# A nanobody on a RelE/ParE-family toxin: the interface, residue by residue

## The site and its starting contacts

The most distinctive residue of this site is a phenylalanine on a strand of the target, a greasy aromatic patch with lysine-studded helices close by. A binder here has to satisfy both oil and positive charge. The target is a RelE/ParE-family toxin from Flavobacterium sp., the toxin half of a bacterial toxin-antitoxin pair. The binder is a nanobody.

Structures and outcomes alike were computed: a structure prediction model supplied the complexes and the basis for judging each change, and nothing was measured.

Target sequence: MRKVNFSETAVKNLEDIKFYLISKWAERIYENFKNKLKENINLIATNPEAFPKSDKNIFKCVLIKQITIFYRFNSTEIQILSLFDTRQNPLKINKIK

Starting binder sequence: QVQLQESGGGLVQPGGSLRLSCAASGLVDVIGAVGWFRQAPGKEREFVAMIRWDDGSTDYADSVKGRFTISRDNGKNTVYLQMDSLKPEDTAVYYCAANLTLNPKRRREDVYSSWGQGTQVTVSS

Predicted complex (target, then binder):
């Protein structure tokens, strides 16, 4: 049973997504996104090996069509590395640490 | 991360009451649950109470059930622990903690990823 932490990058990503969804769409759209994020964090925490690898020791979980959770884990914790828009510039995905 | 700050601790006589507060800031949108734990001198830290962020459901350790009430401020990220009928054995440092999952084992401290620094509660005549 692993605890979950967010990297500084992942926190910034969530803040940017929240601002975008609320300002360009509606608060209820962000609420739906938030619920899906929490569901997928719980799925990752339950079985972190169930999702595909993206790179050495980095895993990915598609949250919605446009946003993928990148994470890594050890025996005691899971670190959410980023919430990345996979339809953006592919070169940005190579900067996920 | 979630930043947590406890307040409201102090010295109180047996039978008295205190209200502890836990103010959450930072990554609050992904909180699954907030819990209170306590650690008395020479003892292991133990579960006191928990509130779920999604539905407001609560859980209490048997030793405090009926005397303590956990609640959450509507529209704010503050959790309260109302402690009534205090006993000397309630003396401890009280910590609030945040869990970012809907883990069914929310009484276990190892599923809580963020912790406050603690507030001292002393129940003494």
């Amino acid at each position: 049973m692993r605890k979950v932490n967010f990297s500084e990058t992942a926190v910034k990503n969530l803040e940017d997504i929240k601002f975008y969804l609320i300002s360009k769409w509606a608060e209820r759209i962000y609420e739906n996104f938030k619920n899906k994020l929490k569901e997928n964090i719980n799925l990752i925490a339950t079985n972190p090996e169930a999702f595909p690898k993206s790179d050495k020791n980095i895993f990915k979980c598609v949250l919605i069509k446009q946003i993928t959770i990148f994470y890594r884990f050890n025996s005691t914790e899971i670190q959410i590395l980023s919430l990345f828009d996979t339809r953006q510039n592919p070169l940005k995905i190579n900067k996920i640490k | 991360q979630v930043q947590l700050q406890e307040s409201g601790g102090g010295l109180v006589q047996p039978g008295g009451s205190l209200r502890l507060s836990c103010a959450a800031s930072g990554l609050v949108d992904v909180i699954g649950a907030v819990g209170w734990f306590r650690q008395a001198p020479g003892k292991e830290r133990e579960f006191v109470a928990m509130i779920r962020w999604d539905d407001g459901s609560t859980d209490y350790a048997d030793s405090v059930k009926g005397r303590f009430t956990i609640s959450r401020d509507n529209g704010k990220n503050t959790v309260y622990l109302q402690m009534d009928s205090l006993k000397p054995e309630d003396t401890a440092v009280y910590y609030c903690a945040a869990n970012l999952t809907l883990n069914p084992k929310r009484r276990r401290e190892d599923v809580y990823s963020s912790w406050g620094q603690g507030t001292q509660v002393t129940v003494s005549s």

Numbering runs sequentially along each chain, not by an antibody scheme. The phenylalanine is the target's F6. In the starting model, the binder's L27 and V30 (CDR1) and L100 (CDR3) rested against it. D29 (CDR1) formed a salt bridge with the target's K18 and a hydrogen bond with its Y30. The backbones of I31 and L102 bonded to the target's K38 and N42, and the side chain of S113, late in CDR3, bonded to the backbone of V4.

## CDR1 and CDR3 against the strand

Trial 1 combined L100F, D110S and S113G, all in CDR3. L100 lay against the target's V4 and F6, D110 only grazed K3, and S113 touched K3 while bonding to V4's backbone. Introducing the three substitutions into the binder was predicted to lower its affinity for the target by a large margin, so the working design stayed as it was. F100 kept both of its neighbors, but G113 held only marginal contacts. Glycine has no side chain with which to replace serine's hydrogen bond, which may explain part of the loss.

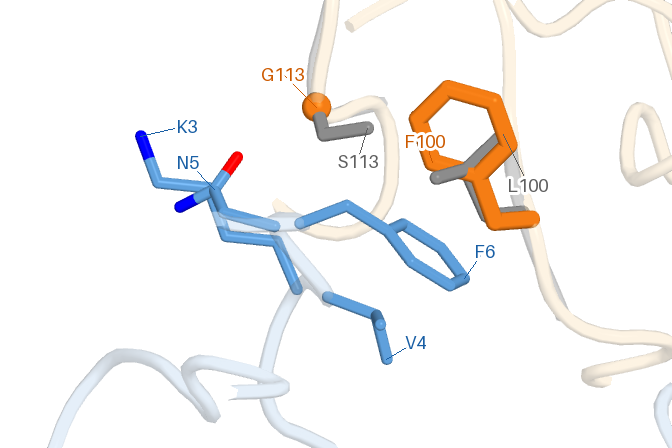
Close-up of L100F and S113G near the target's K3, V4, N5 and F6, with old side chains in gray, new ones in orange and target residues in blue. The close-ups each come from a single predicted structure, whose polar contacts are dashed; the discussion ignores those that don't recur across predictions.

Trial 2 paired L27S in CDR1 with Y112L in CDR3. L27 sat against the target's F6 and V11, while Y112 made only slight contact with K3. Mutant: L27S with Y112L; predicted classification: strongly affinity-reducing. The working design was unchanged. The model could not place this variant with confidence, so its contacts cannot be read. A small polar serine is probably a poor substitute for leucine beside F6 and V11, though Y112L may have contributed.

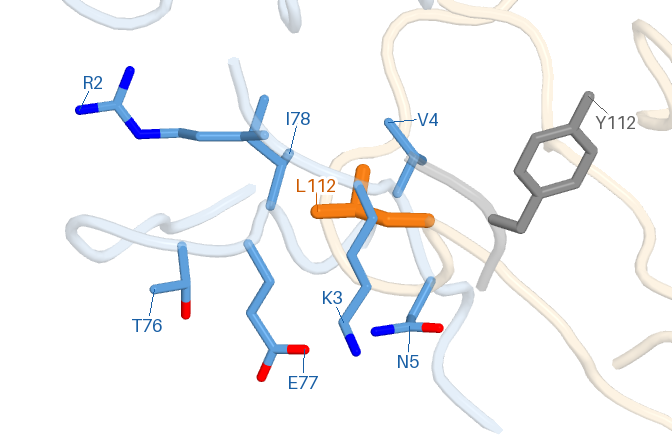
Close-up of Y112L, laid onto the earlier design's pose, near the target's R2, K3, V4, N5, T76, E77 and I78.

Trial 3 brought together V30I, D110E and S113D. V30 in CDR1 rested on the target's F6 and L37; D110 and S113 had the contacts already described. Predicted binding to the target was what was examined, and the result was a plain loss relative to the working design, which was kept. I30 held F6 and L37 and added K38, E110 still grazed K3, and D113 kept the bond to V4's backbone but no longer lay against K3. These contacts do not clearly explain the result.

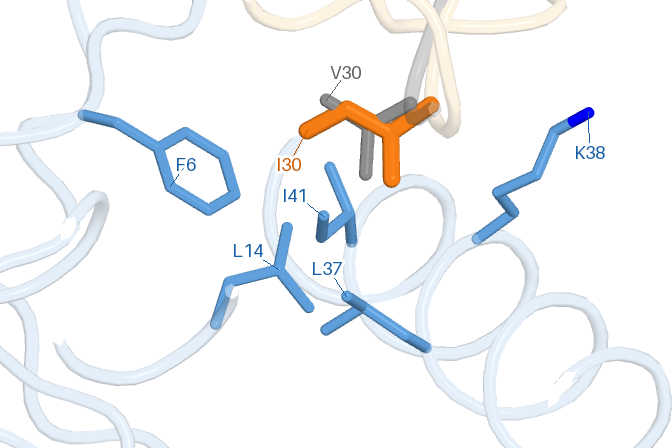
Close-up of V30I near the target's F6, L14, L37, K38 and I41.

Trial 4 joined D110Y, V111I and S113L, three neighbors in CDR3. D110 and V111 had only glancing contact with the target, at K3 and, for V111, also M1; S113 carried the bond to V4. The predicted affinity class was badly compromised, and the working design stood. No trustworthy placement emerged. Leucine cannot make a side-chain hydrogen bond as serine did, a likely handicap at 113, but the other two substitutions could also have mattered.

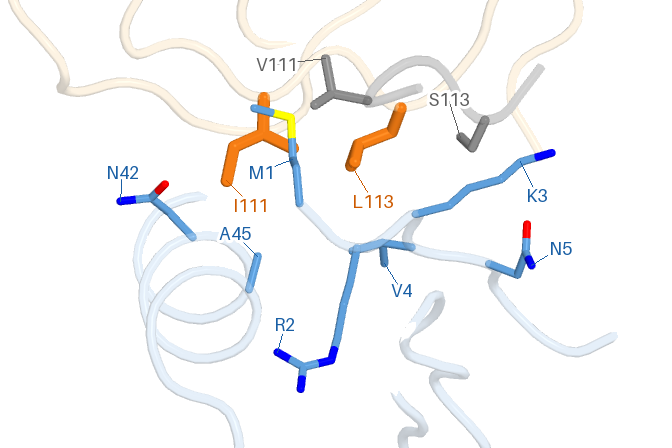
Close-up of S113L and V111I near the target's M1, R2, K3, V4, N5, N42 and A45.

Trial 5 combined D29Q in CDR1 with L100W and K105Y in CDR3. D29 had its salt bridge with K18, its hydrogen bond to Y30 and contact with K34; L100 covered V4 and F6; K105 had no steady contact. Against the target, the variant was predicted to perform far worse than the working design, which remained in place. The model gave no reliable pose. Glutamine carries no charge, so it could not restore the salt bridge with K18; how much tryptophan's bulk added is unknown.

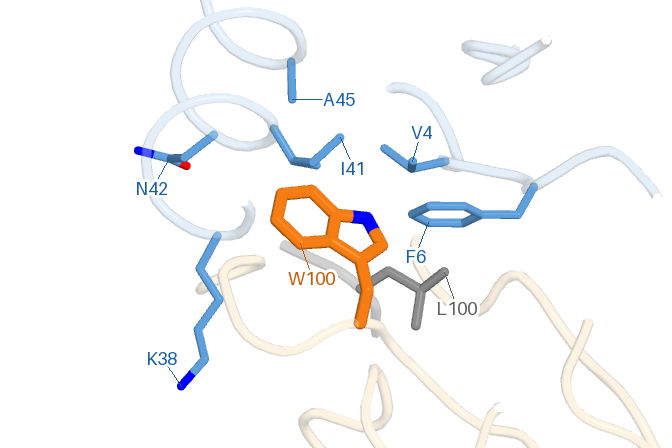
Close-up of L100W near the target's V4, F6, K38, I41, N42 and A45.

## CDR2, CDR3 and the lysine helix

Trial 6 paired R52N in CDR2 with L100Y in CDR3. R52 had no steady contact with the target, and L100 lay on V4 and F6. Introducing both substitutions was predicted to raise the binder's affinity for the target, a plain gain, and both were carried forward. Y100 covered the same two residues. Elsewhere, D54 in CDR2 gained a salt bridge with the target's K38 and T101 reached M1, while Q1 lost its bond to F6's backbone and S113 its contact with K3. Removing R52's positive charge may have freed nearby D54 to pair with K38, but the two substitutions were not separated.

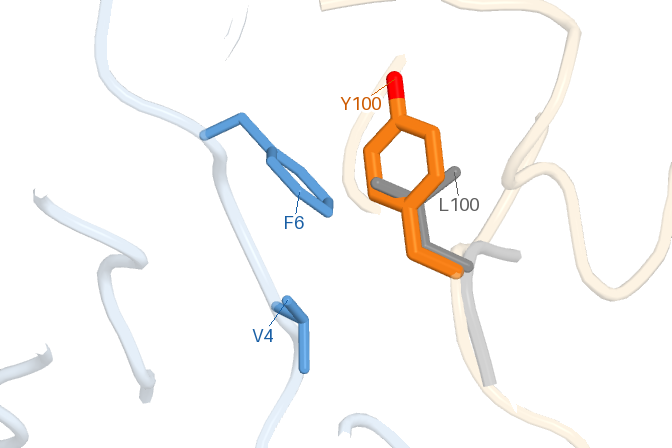
Close-up of L100Y near the target's V4 and F6.

Trial 7 made D29E, D54E and L102T together. D29 engaged K18, Y30 and K34; D54 had its salt bridge with K38; L102 bonded through its backbone to N42. Mutant: D29E, D54E and L102T; predicted classification: affinity-reducing, by a plain margin. The working design was kept. E29 formed salt bridges with both K18 and K34 but lost the hydrogen bond to Y30. E54 still paired with K38, and T102 added a bond to N42, while I31 lost its backbone bond to K38. Glutamate's extra length may suit position 29 less well, even with the charge preserved.

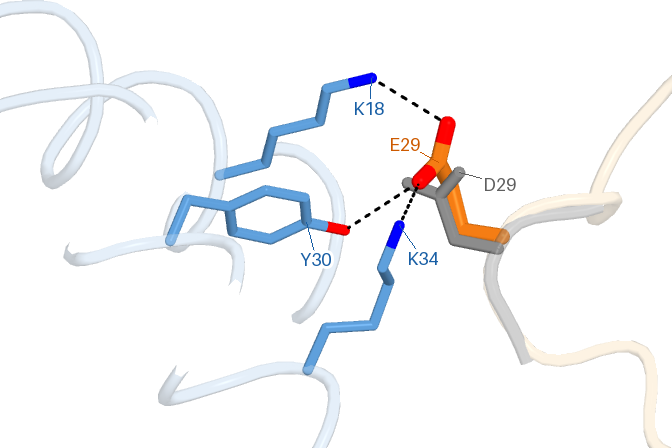
Close-up of D29E near the target's K18, Y30 and K34.

Trial 8 put Y100I, N103L and Y112T into CDR3. Y100 covered V4 and F6, N103 rested on the target's M1, and Y112 skimmed K3. Predicted binding showed a plain loss relative to the working design, which did not change. I100 still met V4 and F6, but L103 had only a faint hold on M1. Q1 regained its bond to F6's backbone, and V111 settled against M1. Isoleucine lacks tyrosine's aromatic ring and hydroxyl, a possible reason for the loss, though three changes were mixed here.

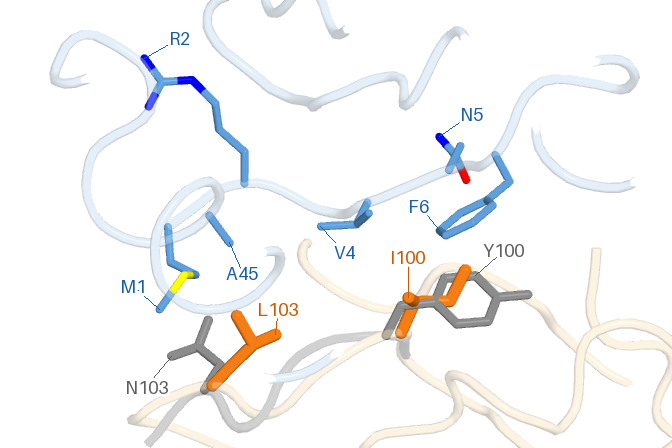
Close-up of Y100I and N103L near the target's M1, R2, V4, N5, F6 and A45.

Trial 9 combined I31N in CDR1 with D54S in CDR2. Both old residues met the target's K38, I31 through its backbone and D54 through a salt bridge. The predicted affinity class was severely compromised, and the working design was retained. The variant's pose was too uncertain to interpret. Serine has no charge to offer K38, which probably hurt; the part played by asparagine at 31 is unresolved.

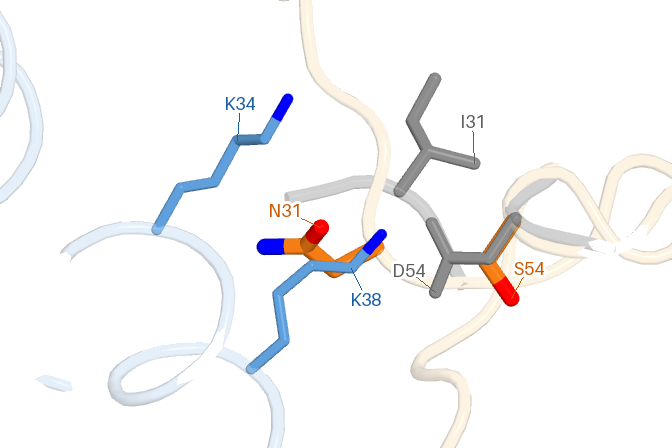
Close-up of I31N and D54S, laid onto the earlier design's pose, near the target's K34 and K38.

## The CDR3 turn beside the target's first residue

Trial 10 introduced T101V, N103D and D110E. T101 and N103 both rested on the target's M1, and D110 brushed K3. Against the target, the variant was predicted to perform better than the working design, a plain gain, and all three substitutions were carried forward. V101 touched V4 as well as M1, D103 kept its place on M1, and E110 still only skimmed K3. Valine's greasier side chain may suit M1 and V4 better than threonine's, but the trial did not isolate it.

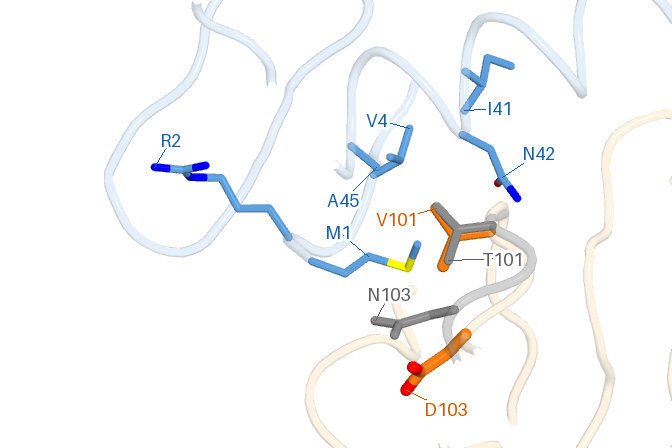
Close-up of T101V and N103D near the target's M1, R2, V4, I41, N42 and A45.

Trial 11 brought in L27I and I31Y in CDR1 and Y100M in CDR3. L27 lay on F6 and V11, I31 bonded to K38 through its backbone, and Y100 covered V4 and F6. Introducing these substitutions was predicted to lower the binder's affinity for the target greatly, so the working design stood. I27 shifted to V11 and L14, Y31 kept the backbone bond, and M100 added I41. D29 and Q1 gained bonds, yet V30 left F6, V101 left V4 and L102 lost its bond to N42. Those losses may have outweighed the gains.

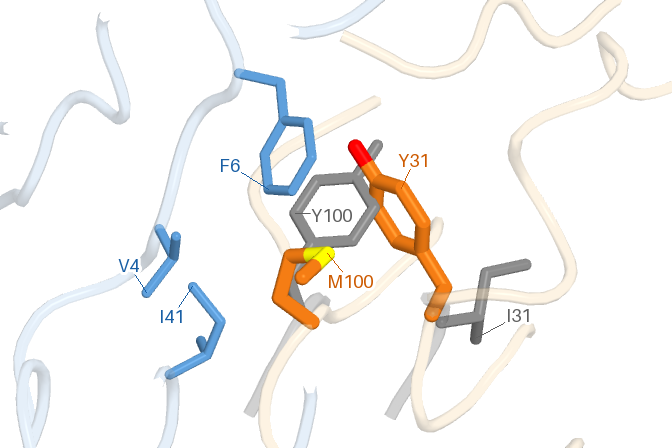
Close-up of Y100M and I31Y near the target's V4, F6 and I41.

## Beneath the loops, and the CDR1 surface

Trial 12 combined G32A and A33Y in CDR1 with N99D at the start of CDR3. None of the three old residues had a steady contact with the target. Mutant: G32A, A33Y and N99D; predicted classification: affinity-enhancing, by a plain margin. All three were carried forward. The new residues did not touch the target steadily either. Around them, L27 reached L14, D29 gained a backbone bond to K38 and D54 lay more closely on K38, while V101 left M1. The benefit was therefore probably indirect, and its source among the three is unknown.

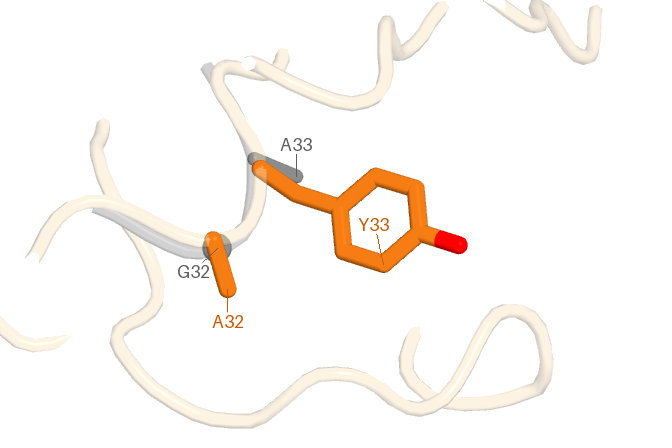
Close-up of G32A and A33Y, with no target residue near enough to be drawn.

Trial 13 made V30F, Y100L and L102A. V30 rested on F6, Y100 on V4 and F6, and L102 on K38 with a backbone bond to N42. The examination of predicted binding returned a large loss relative to the working design, which was kept. F30 turned from F6 to L14, K34 and L37; L100 held V4 and F6; A102 kept its backbone bond but lost K38. L27, D54 and V101 each gave up a contact too. Phenylalanine may simply be too large for valine's place.

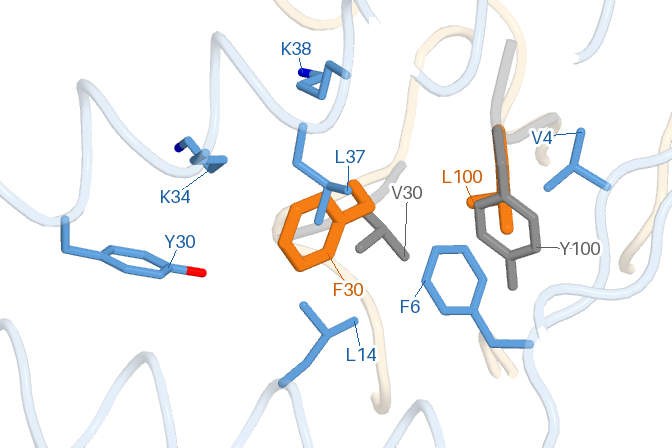
Close-up of V30F and Y100L near the target's V4, F6, L14, Y30, K34, L37 and K38.

Trial 14 joined D29E, Y100R and R106S. D29 now held salt bridges with K18 and K34 and bonds to Y30 and K38; Y100 covered V4 and F6; R106 in CDR3 lay on M1 and bonded to R2's backbone. The predicted affinity class was heavily compromised, and the working design stayed. No dependable pose was available. Arginine at 100 would set a positive charge against a greasy patch on a lysine-rich surface, a plausible but unisolated cause.

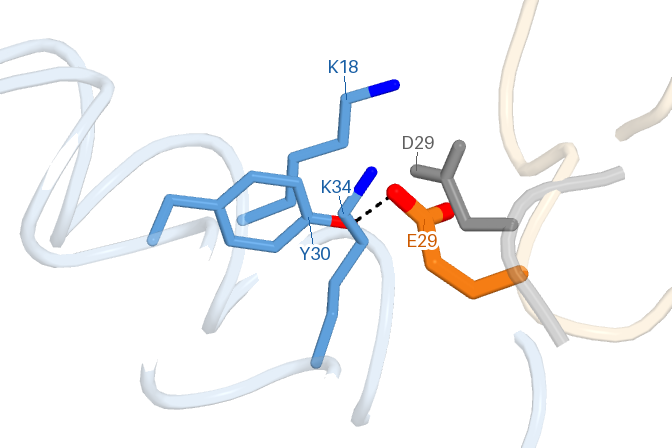
Close-up of D29E near the target's K18, Y30 and K34.

## CDR3 between strand and helix

Trial 15 combined Y100F, V101T and E110D. Y100 covered V4 and F6, V101 reached V4, N42 and A45, and E110 grazed K3. Against the target, the variant was predicted to perform far worse than the working design, which was unchanged. F100 kept its contacts and D110 its slight one, while T101 exchanged N42 for M1. D29 lost its backbone bond to K38, and D54 and L102 moved off that lysine. The weakened hold on K38 may account for some of the loss.

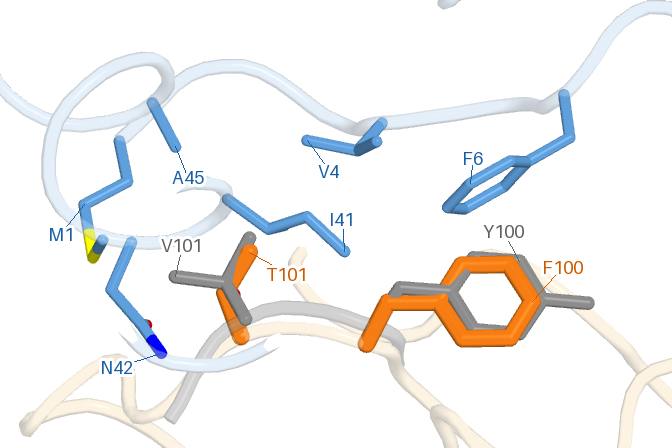
Close-up of V101T and Y100F near the target's M1, V4, F6, I41, N42 and A45.

Trial 16 placed L27M, D29Q and V30P in CDR1. L27 lay on V11 and L14, D29 held K18, Y30, K34 and K38, and V30 rested on F6. Introducing the three was predicted to lower the binder's affinity for the target sharply, and the working design remained. The model reached no confident placement. Losing the negative charge at 29, opposite two lysines, is a likely contributor, but its neighbors changed too.

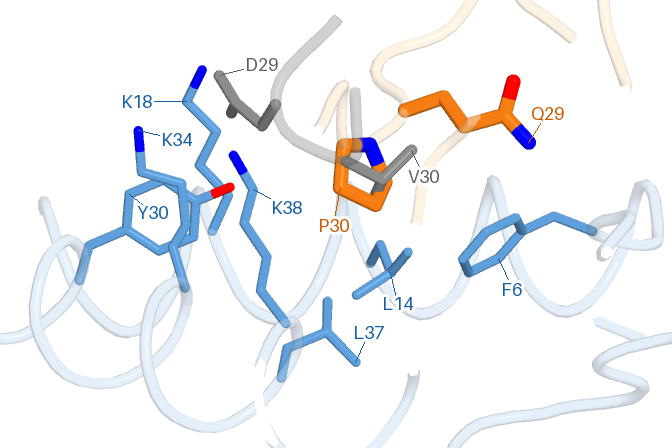
Close-up of D29Q and V30P, laid onto the earlier design's pose, near the target's F6, L14, K18, Y30, K34, L37 and K38.

Trial 17 paired D54Y in CDR2 with Y100R and S113T in CDR3. D54 had its salt bridge with K38, Y100 covered V4 and F6, and S113 bonded to V4's backbone. Mutant: D54Y, Y100R and S113T; predicted classification: strongly affinity-reducing. The working design was kept. Again the pose was unreliable. The variant removed a negative charge facing K38 and added a positive one at 100, a poor match for lysines, though threonine's share is unclear.

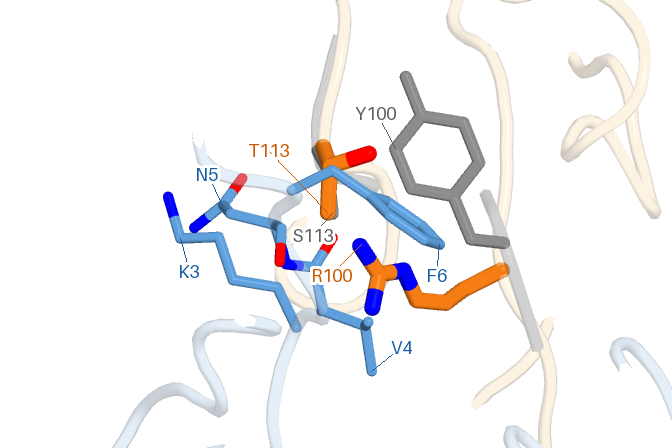
Close-up of Y100R and S113T, laid onto the earlier design's pose, near the target's K3, V4, N5 and F6.

Trial 18 made V34M in CDR1 with V111E and S113N in CDR3. V34 had no steady contact, V111 lay on M1, and S113 bonded to V4's backbone. Predicted binding came out as a large loss relative to the working design, which stood. N113 kept the bond to V4 and added one to N5, but E111 only skimmed M1. L27 left L14, and D29 and D54 loosened their hold on K38. Charged glutamate may suit M1 less well than greasy valine.

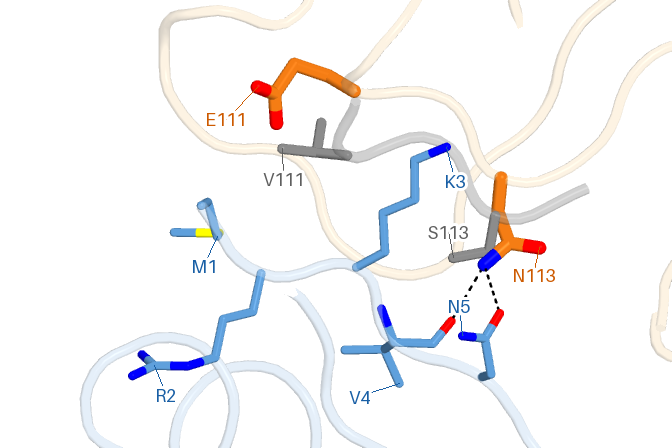
Close-up of S113N and V111E near the target's M1, R2, K3, V4 and N5.

Trial 19 combined Y100F, R106S and S113E. Y100 covered V4 and F6, R106 lay on M1 and bonded to R2's backbone, and S113 bonded to V4's backbone. The predicted affinity class was severely compromised, leaving the working design in place. F100 kept its neighbors, S106 lost all steady contact, and E113 moved to N5 without the V4 bond. Serine is probably too short to do arginine's work at 106.

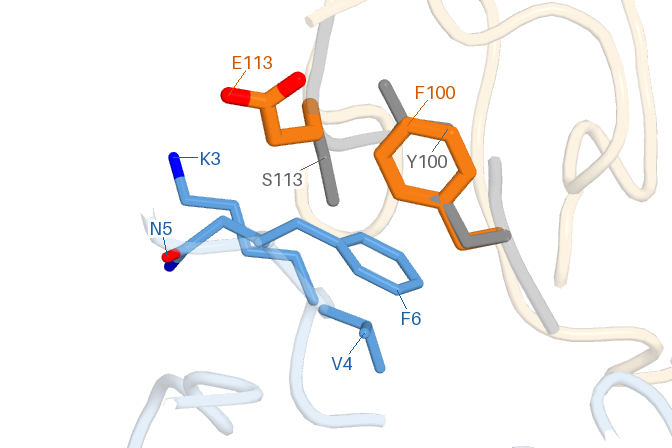
Close-up of Y100F and S113E near the target's K3, V4, N5 and F6.

## The whole interface

The overall best was the design from trial 12, predicted to bind far better than the starting one. It carried G32A, A33Y, R52N, N99D, L100Y, T101V, N103D and D110E.

Final binder sequence: QVQLQESGGGLVQPGGSLRLSCAASGLVDVIAYVGWFRQAPGKEREFVAMINWDDGSTDYADSVKGRFTISRDNGKNTVYLQMDSLKPEDTAVYYCAADYVLDPKRRREEVYSSWGQGTQVTVSS

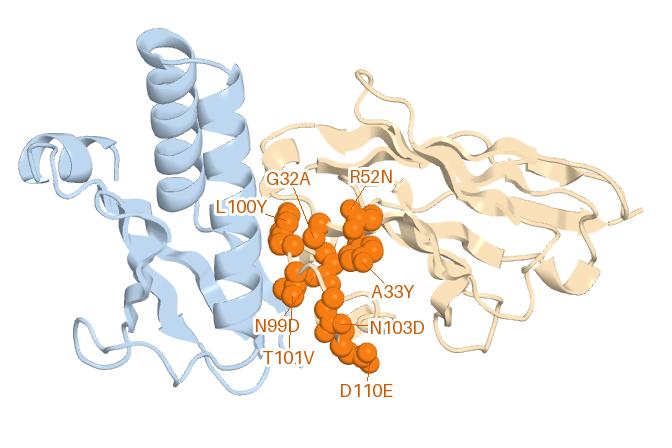
The whole final complex, with the target in pale blue, the binder in pale orange and the side chains that differ from the start as orange spheres.

## What this target wants from a binder

The predictions favored acids facing the helix lysines. Aspartate at 29 served K18, K34 and Y30, and aspartate at 54 served K38. Glutamate kept the salt bridges where they could be read, but never in a winning set; neutral replacements came with large losses.

Against F6, V4 and the nearby helix, they favored greasy side chains at 27 and 30, with the original leucine and valine still unbeaten. At 100, tyrosine fared best. Phenylalanine, leucine, isoleucine and methionine kept contact with V4 and F6 yet sat in losing sets, so contact alone was not enough. Arginine there is best avoided.

Further along CDR3, valine at 101 and aspartate at 103 arrived together in a gain. The predictions also favored keeping L102, R106 and V111. At 113, serine outlasted every replacement, including aspartate and asparagine, which kept its bond to V4's backbone. Residues away from the target, such as 32, 33 and 99, also deserve attention.

Most substitutions came in groups, so these are leanings rather than rules, and whether any of these designs truly binds remains unknown.